Q: What are the target and the starting binder?

A: The target is a PadR family transcriptional regulator from Halomarina oriensis: MNQLTGFQRDLLWTVADIQPAIGQEIKRELEEEGYEVVTHGRFYPNMDELVSAGLVEKHVQVPDLRTNTYTLTDEGHRVLEERKRWEADRANPPAQVTAD

The starting design is an 88-residue minibinder: HDLDKINVHIPVIAPNGHRQFINMPYKYATVEILLKVLTEEMGIEIKDEKIVENLVRAIREMVEAGSYRPIPDSPAGDYRLDITHKEQ

Backbone model:
Amino acid sequence: MNQLTGFQRDLLWTVADIQPAIGQEIKRELEEEGYEVVTHGRFYPNMDELVSAGLVEKHVQVPDLRTNTYTLTDEGHRVLEERKRWEADRANPPAQVTAD
Amino acid sequence: HDLDKINVHIPVIAPNGHRQFINMPYKYATVEILLKVLTEEMGIEIKDEKIVENLVRAIREMVEAGSYRPIPDSPAGDYRLDITHKEQ
Repeated sequence: MNQLTGFQRDLLWTVADIQPAIGQEIKRELEEEGYEVVTHGRFYPNMDELVSAGLVEKHVQVPDLRTNTYTLTDEGHRVLEERKRWEADRANPPAQVTAD
Repeated sequence: HDLDKINVHIPVIAPNGHRQFINMPYKYATVEILLKVLTEEMGIEIKDEKIVENLVRAIREMVEAGSYRPIPDSPAGDYRLDITHKEQ
């Protein structure tokens, strides 16, 4: 997948913010930021897509899989830096050369 | 008796070239458990179960060779065995 959904981008930012983190911590952080409920059925397939895309590293913890942890890969960091730059360009466009 | 304190750290290279990891006590490093983790938790297709058998054998051989190291500042006195996979 070459494009992230808005939810997947929020996931990626949340991992960046609190890594290394278990899935429960990431879900809780998303809910604190305004998502009403982040179900298992929404969270884990989307996180697995980020892992498959090489943006997130999954550290499987046996035998208690609830404590699997997630961290950003180098590519994940790069994607977020590009997004941050893209957003800054739109929010803070170059000064217009116009006479008031 | 020291075997109960060994924690195995396994890097896994997915078909797309991205690295993931398994962390497990040595006592759980069996063909059955590793196959389940690789397929069910990591989504990795295992075409030939002998690949997993070879991994388990390699882990056992490294343990028998004493290749594990003490974890610094471990309250329980645990050890870590890092598996290296150049050919993965």

Q: Where is the site?

A: It spans the target's helical V51 to A53, G54, the strand from E57 to Q61, and loop residues V62, P63, L65 and N68. All structures and binding changes here are computed from a model's assessment of each interface, not measured. The starting binder has no reliable placement.

Q: What do F21L and P25A, in the binder's second strand, do in the first round?

A: Predicted binding is reduced. The binder still finds no dependable position, so contacts cannot explain the drop.

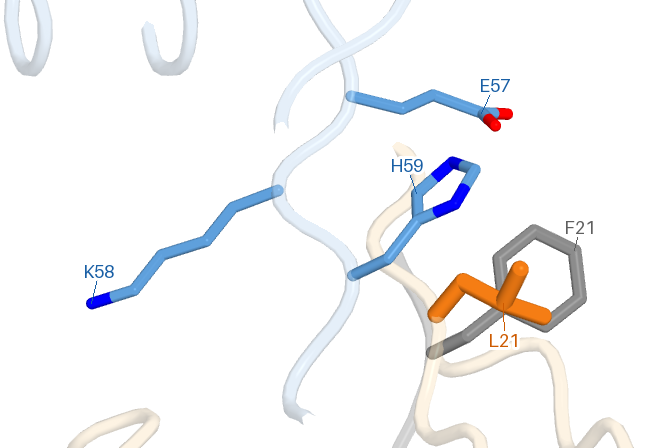
F21L near target E57, K58 and H59, with the old side chain gray, the new one orange and target residues blue. Each close-up shows one of several predicted models, with close polar atoms joined by dashes; a bond that most other predictions lack is treated as absent in the text.

Q: And Q20K and F21M, with M42D in the binder's first helix?

A: The calculation disfavors them. Placement remains uncertain, leaving the effect of the new charges unclear.

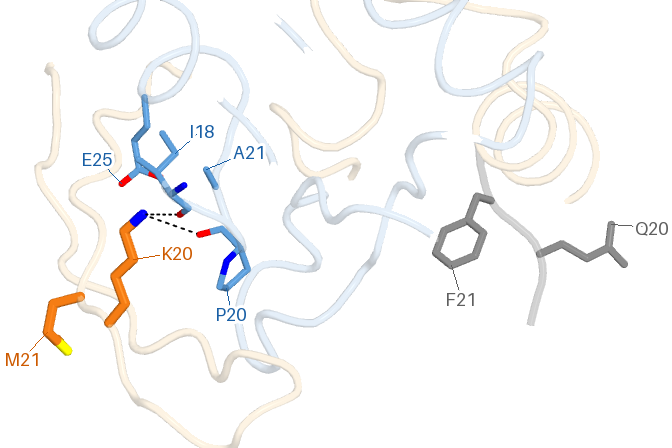
F21M and Q20K near target I18, P20, A21 and E25, with the old binder laid onto the new pose.

Q: What about P11A, in the first strand, with Q20F and F21T?

A: Predicted binding is greatly improved, making this the best design so far. A defined pose appears. Binder T21 forms backbone hydrogen bonds with target K58 and V60, as paired strands do, and also hydrogen-bonds to H59. Binder F20 rests against target V51, while A11 makes no lasting contact. Threonine suits strands, and removing proline may help the binder's sheet, but no replacement can be credited alone.

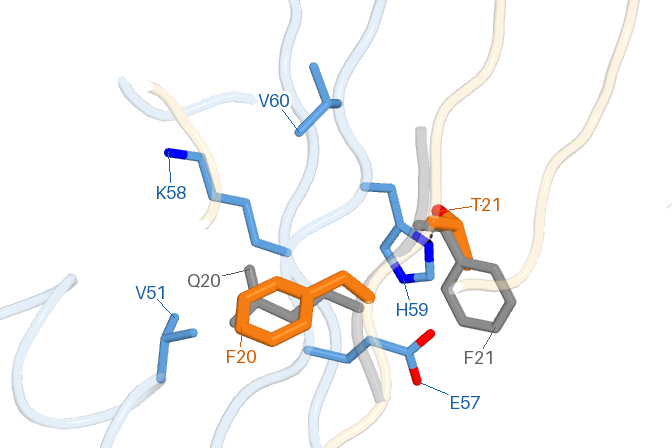
F21T and Q20F beside target V51 and E57 to V60.

Q: From that design, how do I22S and P25L fare?

A: They are strongly disfavored by the calculation, and the pose becomes unreliable. Binder I22 only grazed target V60 and V62, and P25 grazed V62 and P63, so their role may be to shape the strand.

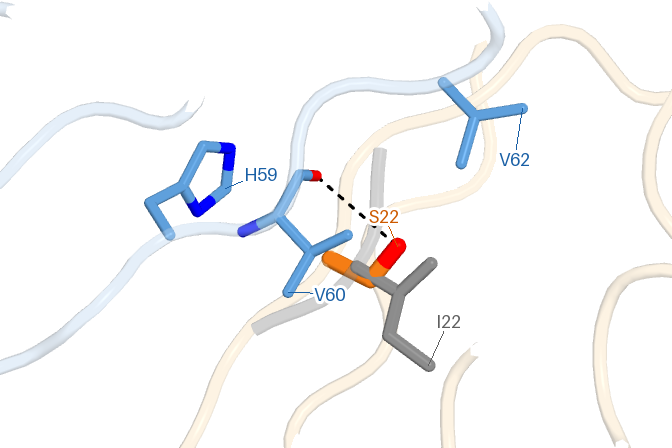
I22S near target H59, V60 and V62.

Q: What happens with F20Y and E41R?

A: Predicted binding falls sharply, with no dependable pose. Binder E41, in the helix, had a salt bridge to target K58, hydrogen bonds with K58 and N68, and contact with V60 and L65. Arginine plausibly repels K58, though the hydroxyl added at position 20 could also matter.

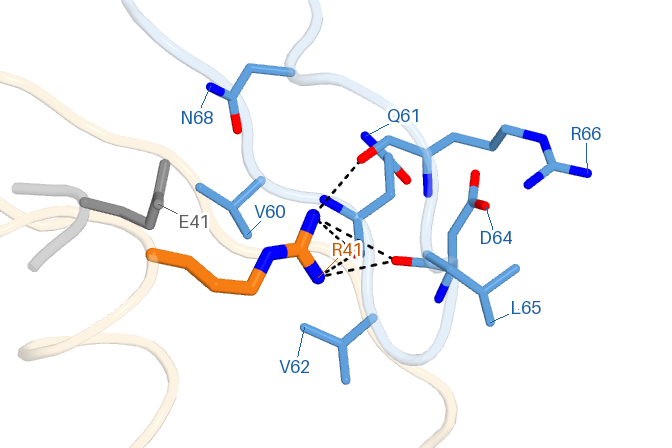
E41R near target V60, L65, R66 and N68.

Q: And N7P, in the first strand, with I83L in a loop?

A: The calculation favors them, and both are carried forward. Neither position touches the target steadily, before or after. Elsewhere, binder F20 gains contact with target K58, and N23 gains a hydrogen bond to the V60 backbone, suggesting an indirect effect.

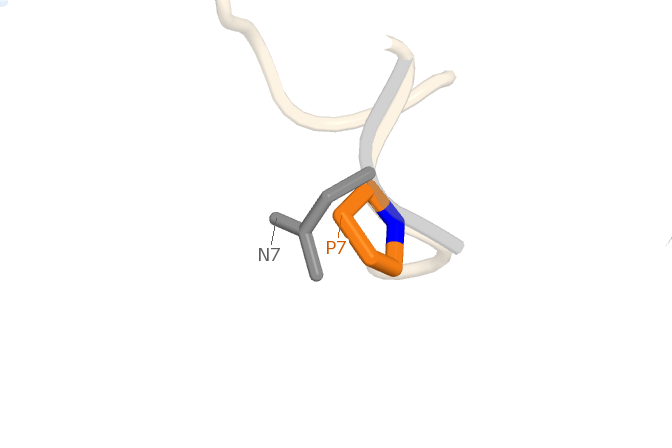
N7P, with no target residue close enough to be drawn.

Q: What comes of H18K in the second strand and Y28R in a loop?

A: Predicted binding is much reduced. Binder H18 touched target A53 and G54; lysine keeps only G54. R28 meets V62 and P63 as tyrosine did, though an aromatic ring may suit that nonpolar patch better. The contacts gained in the previous round disappear.

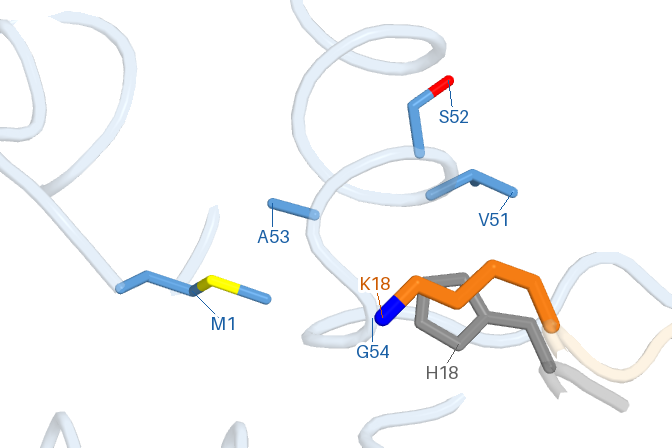
H18K near target M1 and V51 to G54.

Q: How about F20K, I22V and P25Y?

A: These are heavily disfavored by the calculation, and the binder loses its defined position. Lysine replaces a ring lying against target V51 and K58, perhaps bringing like charges together. The other replacements alter residues with only glancing contacts, and the effects cannot be separated.

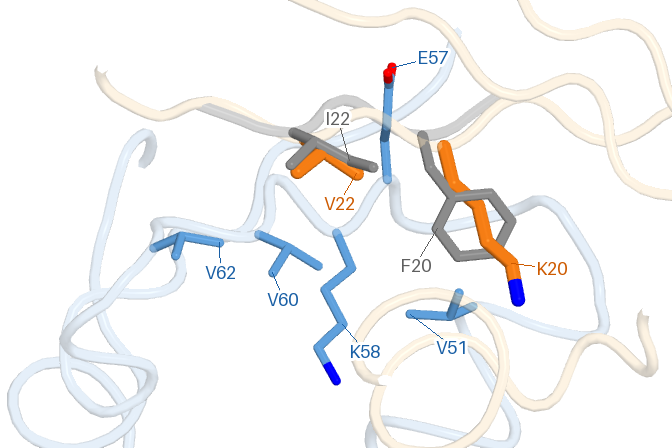
F20K and I22V near target V51, K58, V60 and V62.

Q: What do H18Q and N23F do?

A: They greatly reduce predicted binding. Binder Q18 trades target A53 and G54 for contact and a hydrogen bond with S52. F23 keeps the backbone pairing with V60 and V62 and leans on H59 and Q61, but its ring cannot make asparagine's additional hydrogen bond to the V60 backbone, a possible cost.

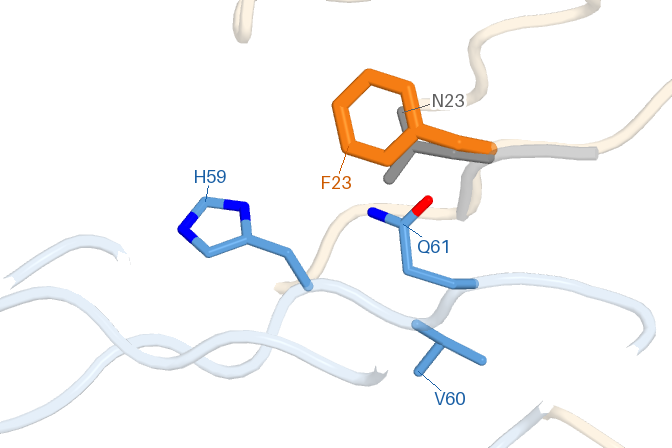
N23F beside target H59, V60 and Q61.

Q: And I22L with E41L?

A: The calculation strongly disfavors the pair. Binder L22 sits more firmly on target V60, but L41 retains only L65, losing the salt bridge and hydrogen bonds. Binder H18 shifts from G54 to S52, F20 leaves V51, and Y28 leaves V62. Added hydrophobicity apparently does not make up for these losses.

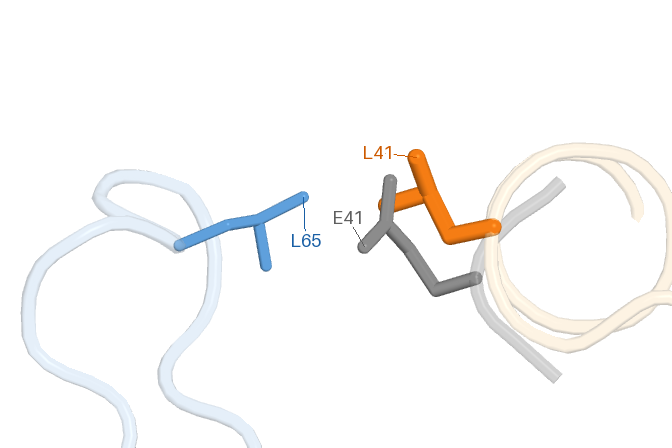
E41L near target L65, with the old binder laid onto the new pose.

Q: What about F20M with the helix replacements V31P and M42N?

A: Predicted binding is reduced. Binder M20 merely brushes the target strand. N42 exchanges methionine's contact with target V60 for a hydrogen bond to K58, while E41 loses its links to K58 and V60. Position 31 makes no steady contact either way, though proline may disturb the helix.

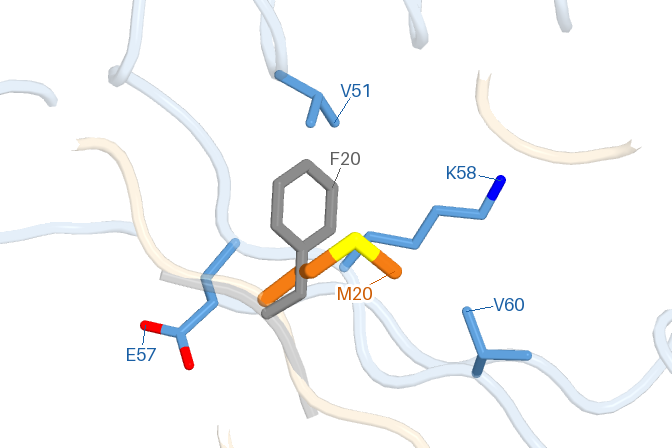
F20M near target V51, E57, K58 and V60.

Q: How do N23Q, V37A and M42F turn out?

A: There is a large drop in predicted binding. Binder Q23 keeps the strand pairing, but its longer side chain hydrogen-bonds to target Q61 instead of the V60 backbone. In the helix, A37 loses valine's contact with V60, probably by being too short. F42 touches K58 and V60, while F20 loses K58.

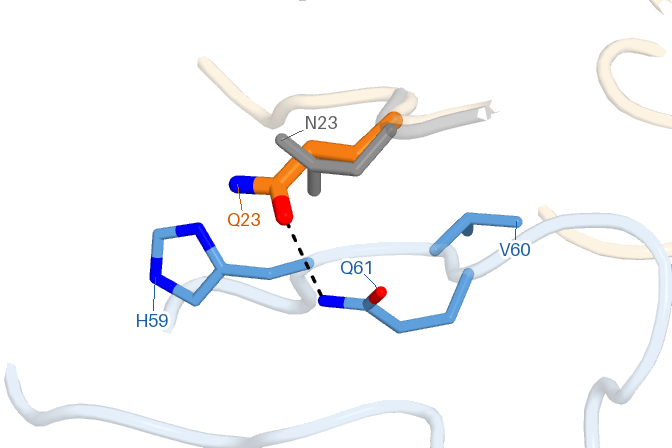
N23Q beside target H59, V60 and Q61.

Q: And F20E with N23D?

A: Both together are strongly disfavored by the calculation. Binder E20 only skims target V51, E57 and K58, forming no salt bridge. D23 keeps the pairing but loses Q61 and the extra bond to V60. Aspartate resembles asparagine in shape, yet lacks its side-chain hydrogen-bond donor, which may matter here.

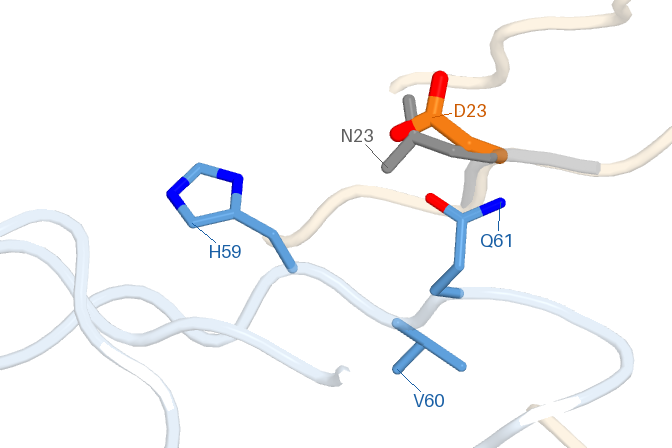
N23D beside target H59, V60 and Q61.

Q: What follows from T21L, M24L and E41A?

A: Predicted binding is far lower, and no reliable pose remains. Leucine lacks the hydroxyl of binder T21, which was hydrogen-bonded to target H59. Alanine removes the charge facing K58, and M24 had rested on V62. Any of these changes could contribute.

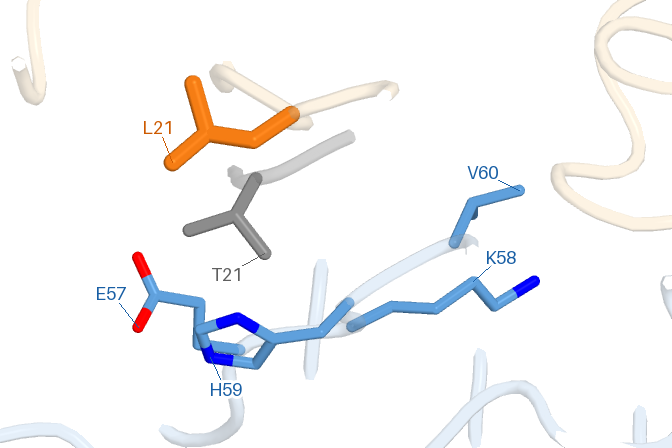
T21L near target E57, K58, H59 and V60.

Q: What about H18T and V37I?

A: Predicted binding is improved, and this becomes the best design so far. Binder T18 touches only target G54. Where valine met just V60, I37 reaches V60, V62 and L65, plausibly filling that hydrophobic patch better, though neither replacement is isolated. Binder E41 and M42 settle against K58. Meanwhile F20 leaves V51, and E41 gives up L65 and its backbone hydrogen bond with K58.

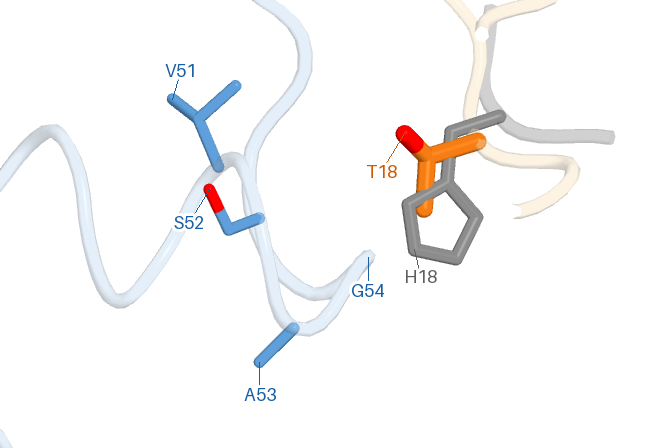
H18T near target V51, S52, A53 and G54.

Q: On that design, what do F20L and P25F do?

A: The calculation disfavors them by a wide margin. Binder L20 only grazes target K58 and its neighbors, and F25 loses proline's light touch on V62. N23 loses its extra bond to V60, and I37 loses L65, although E41 and M42 recover some earlier contacts. Hydrophobicity alone seems insufficient at position 20.

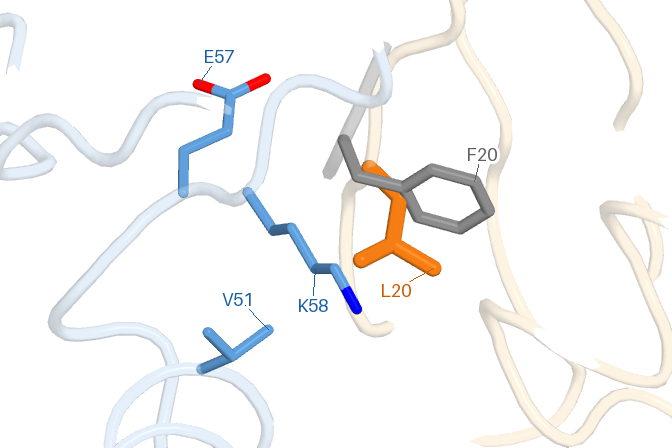
F20L near target V51, E57 and K58.

Q: And F20H with N23Y?

A: Predicted binding is greatly reduced. The smaller, more polar ring of binder H20 hardly meets target V51 or K58. Y23 keeps the pairing but loses Q61 and the extra V60 bond. In the helix, I37 leaves L65, while E41 and M42 slip from their close fit with K58 toward earlier contacts.

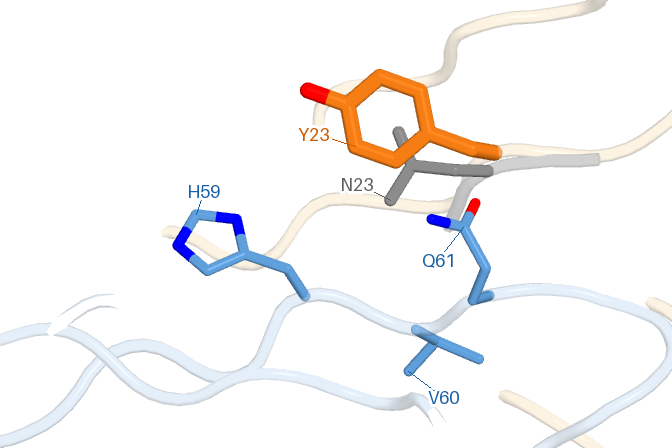
N23Y beside target H59, V60 and Q61.

Q: Which design is best overall?

A: The one from the H18T and V37I round, which also carries N7P, P11A, Q20F, F21T and I83L. Its predicted binding is greatly improved over the start, with a confidently modelled interface: HDLDKIPVHIAVIAPNGTRFTINMPYKYATVEILLKILTEEMGIEIKDEKIVENLVRAIREMVEAGSYRPIPDSPAGDYRLDLTHKEQ

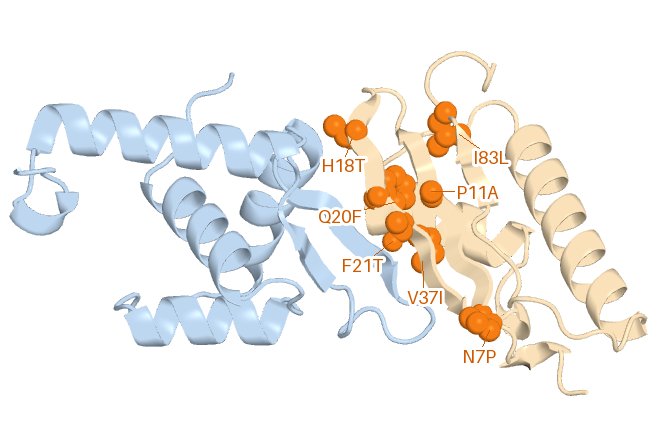
The whole final complex, with the target pale blue, the binder pale orange and side chains that differ from the start as orange spheres.

Q: What does this target want from a binder?

A: The predictions favor a strand that pairs with target K58, V60 and V62 through binder positions 21 and 23. Small polar side chains suit these positions: T21 bonds to target H59, and N23 to the V60 backbone. Nearby, binder F20 lays its ring against K58, T18 meets G54, and N16 hydrogen-bonds to the S52 backbone.

They also favor nonpolar cover for target V60, V62, P63 and L65, supplied by binder I37, M24 and Y28. An acidic residue at binder position 41 pairs with target K58 and hydrogen-bonds to N68, with M42 alongside.

The calculation disfavors designs that remove that acid, shrink position 37, or replace F20, T21, I22, N23 or P25, even with similar residues. Since the replacements always come in groups, each single-position preference remains an inference.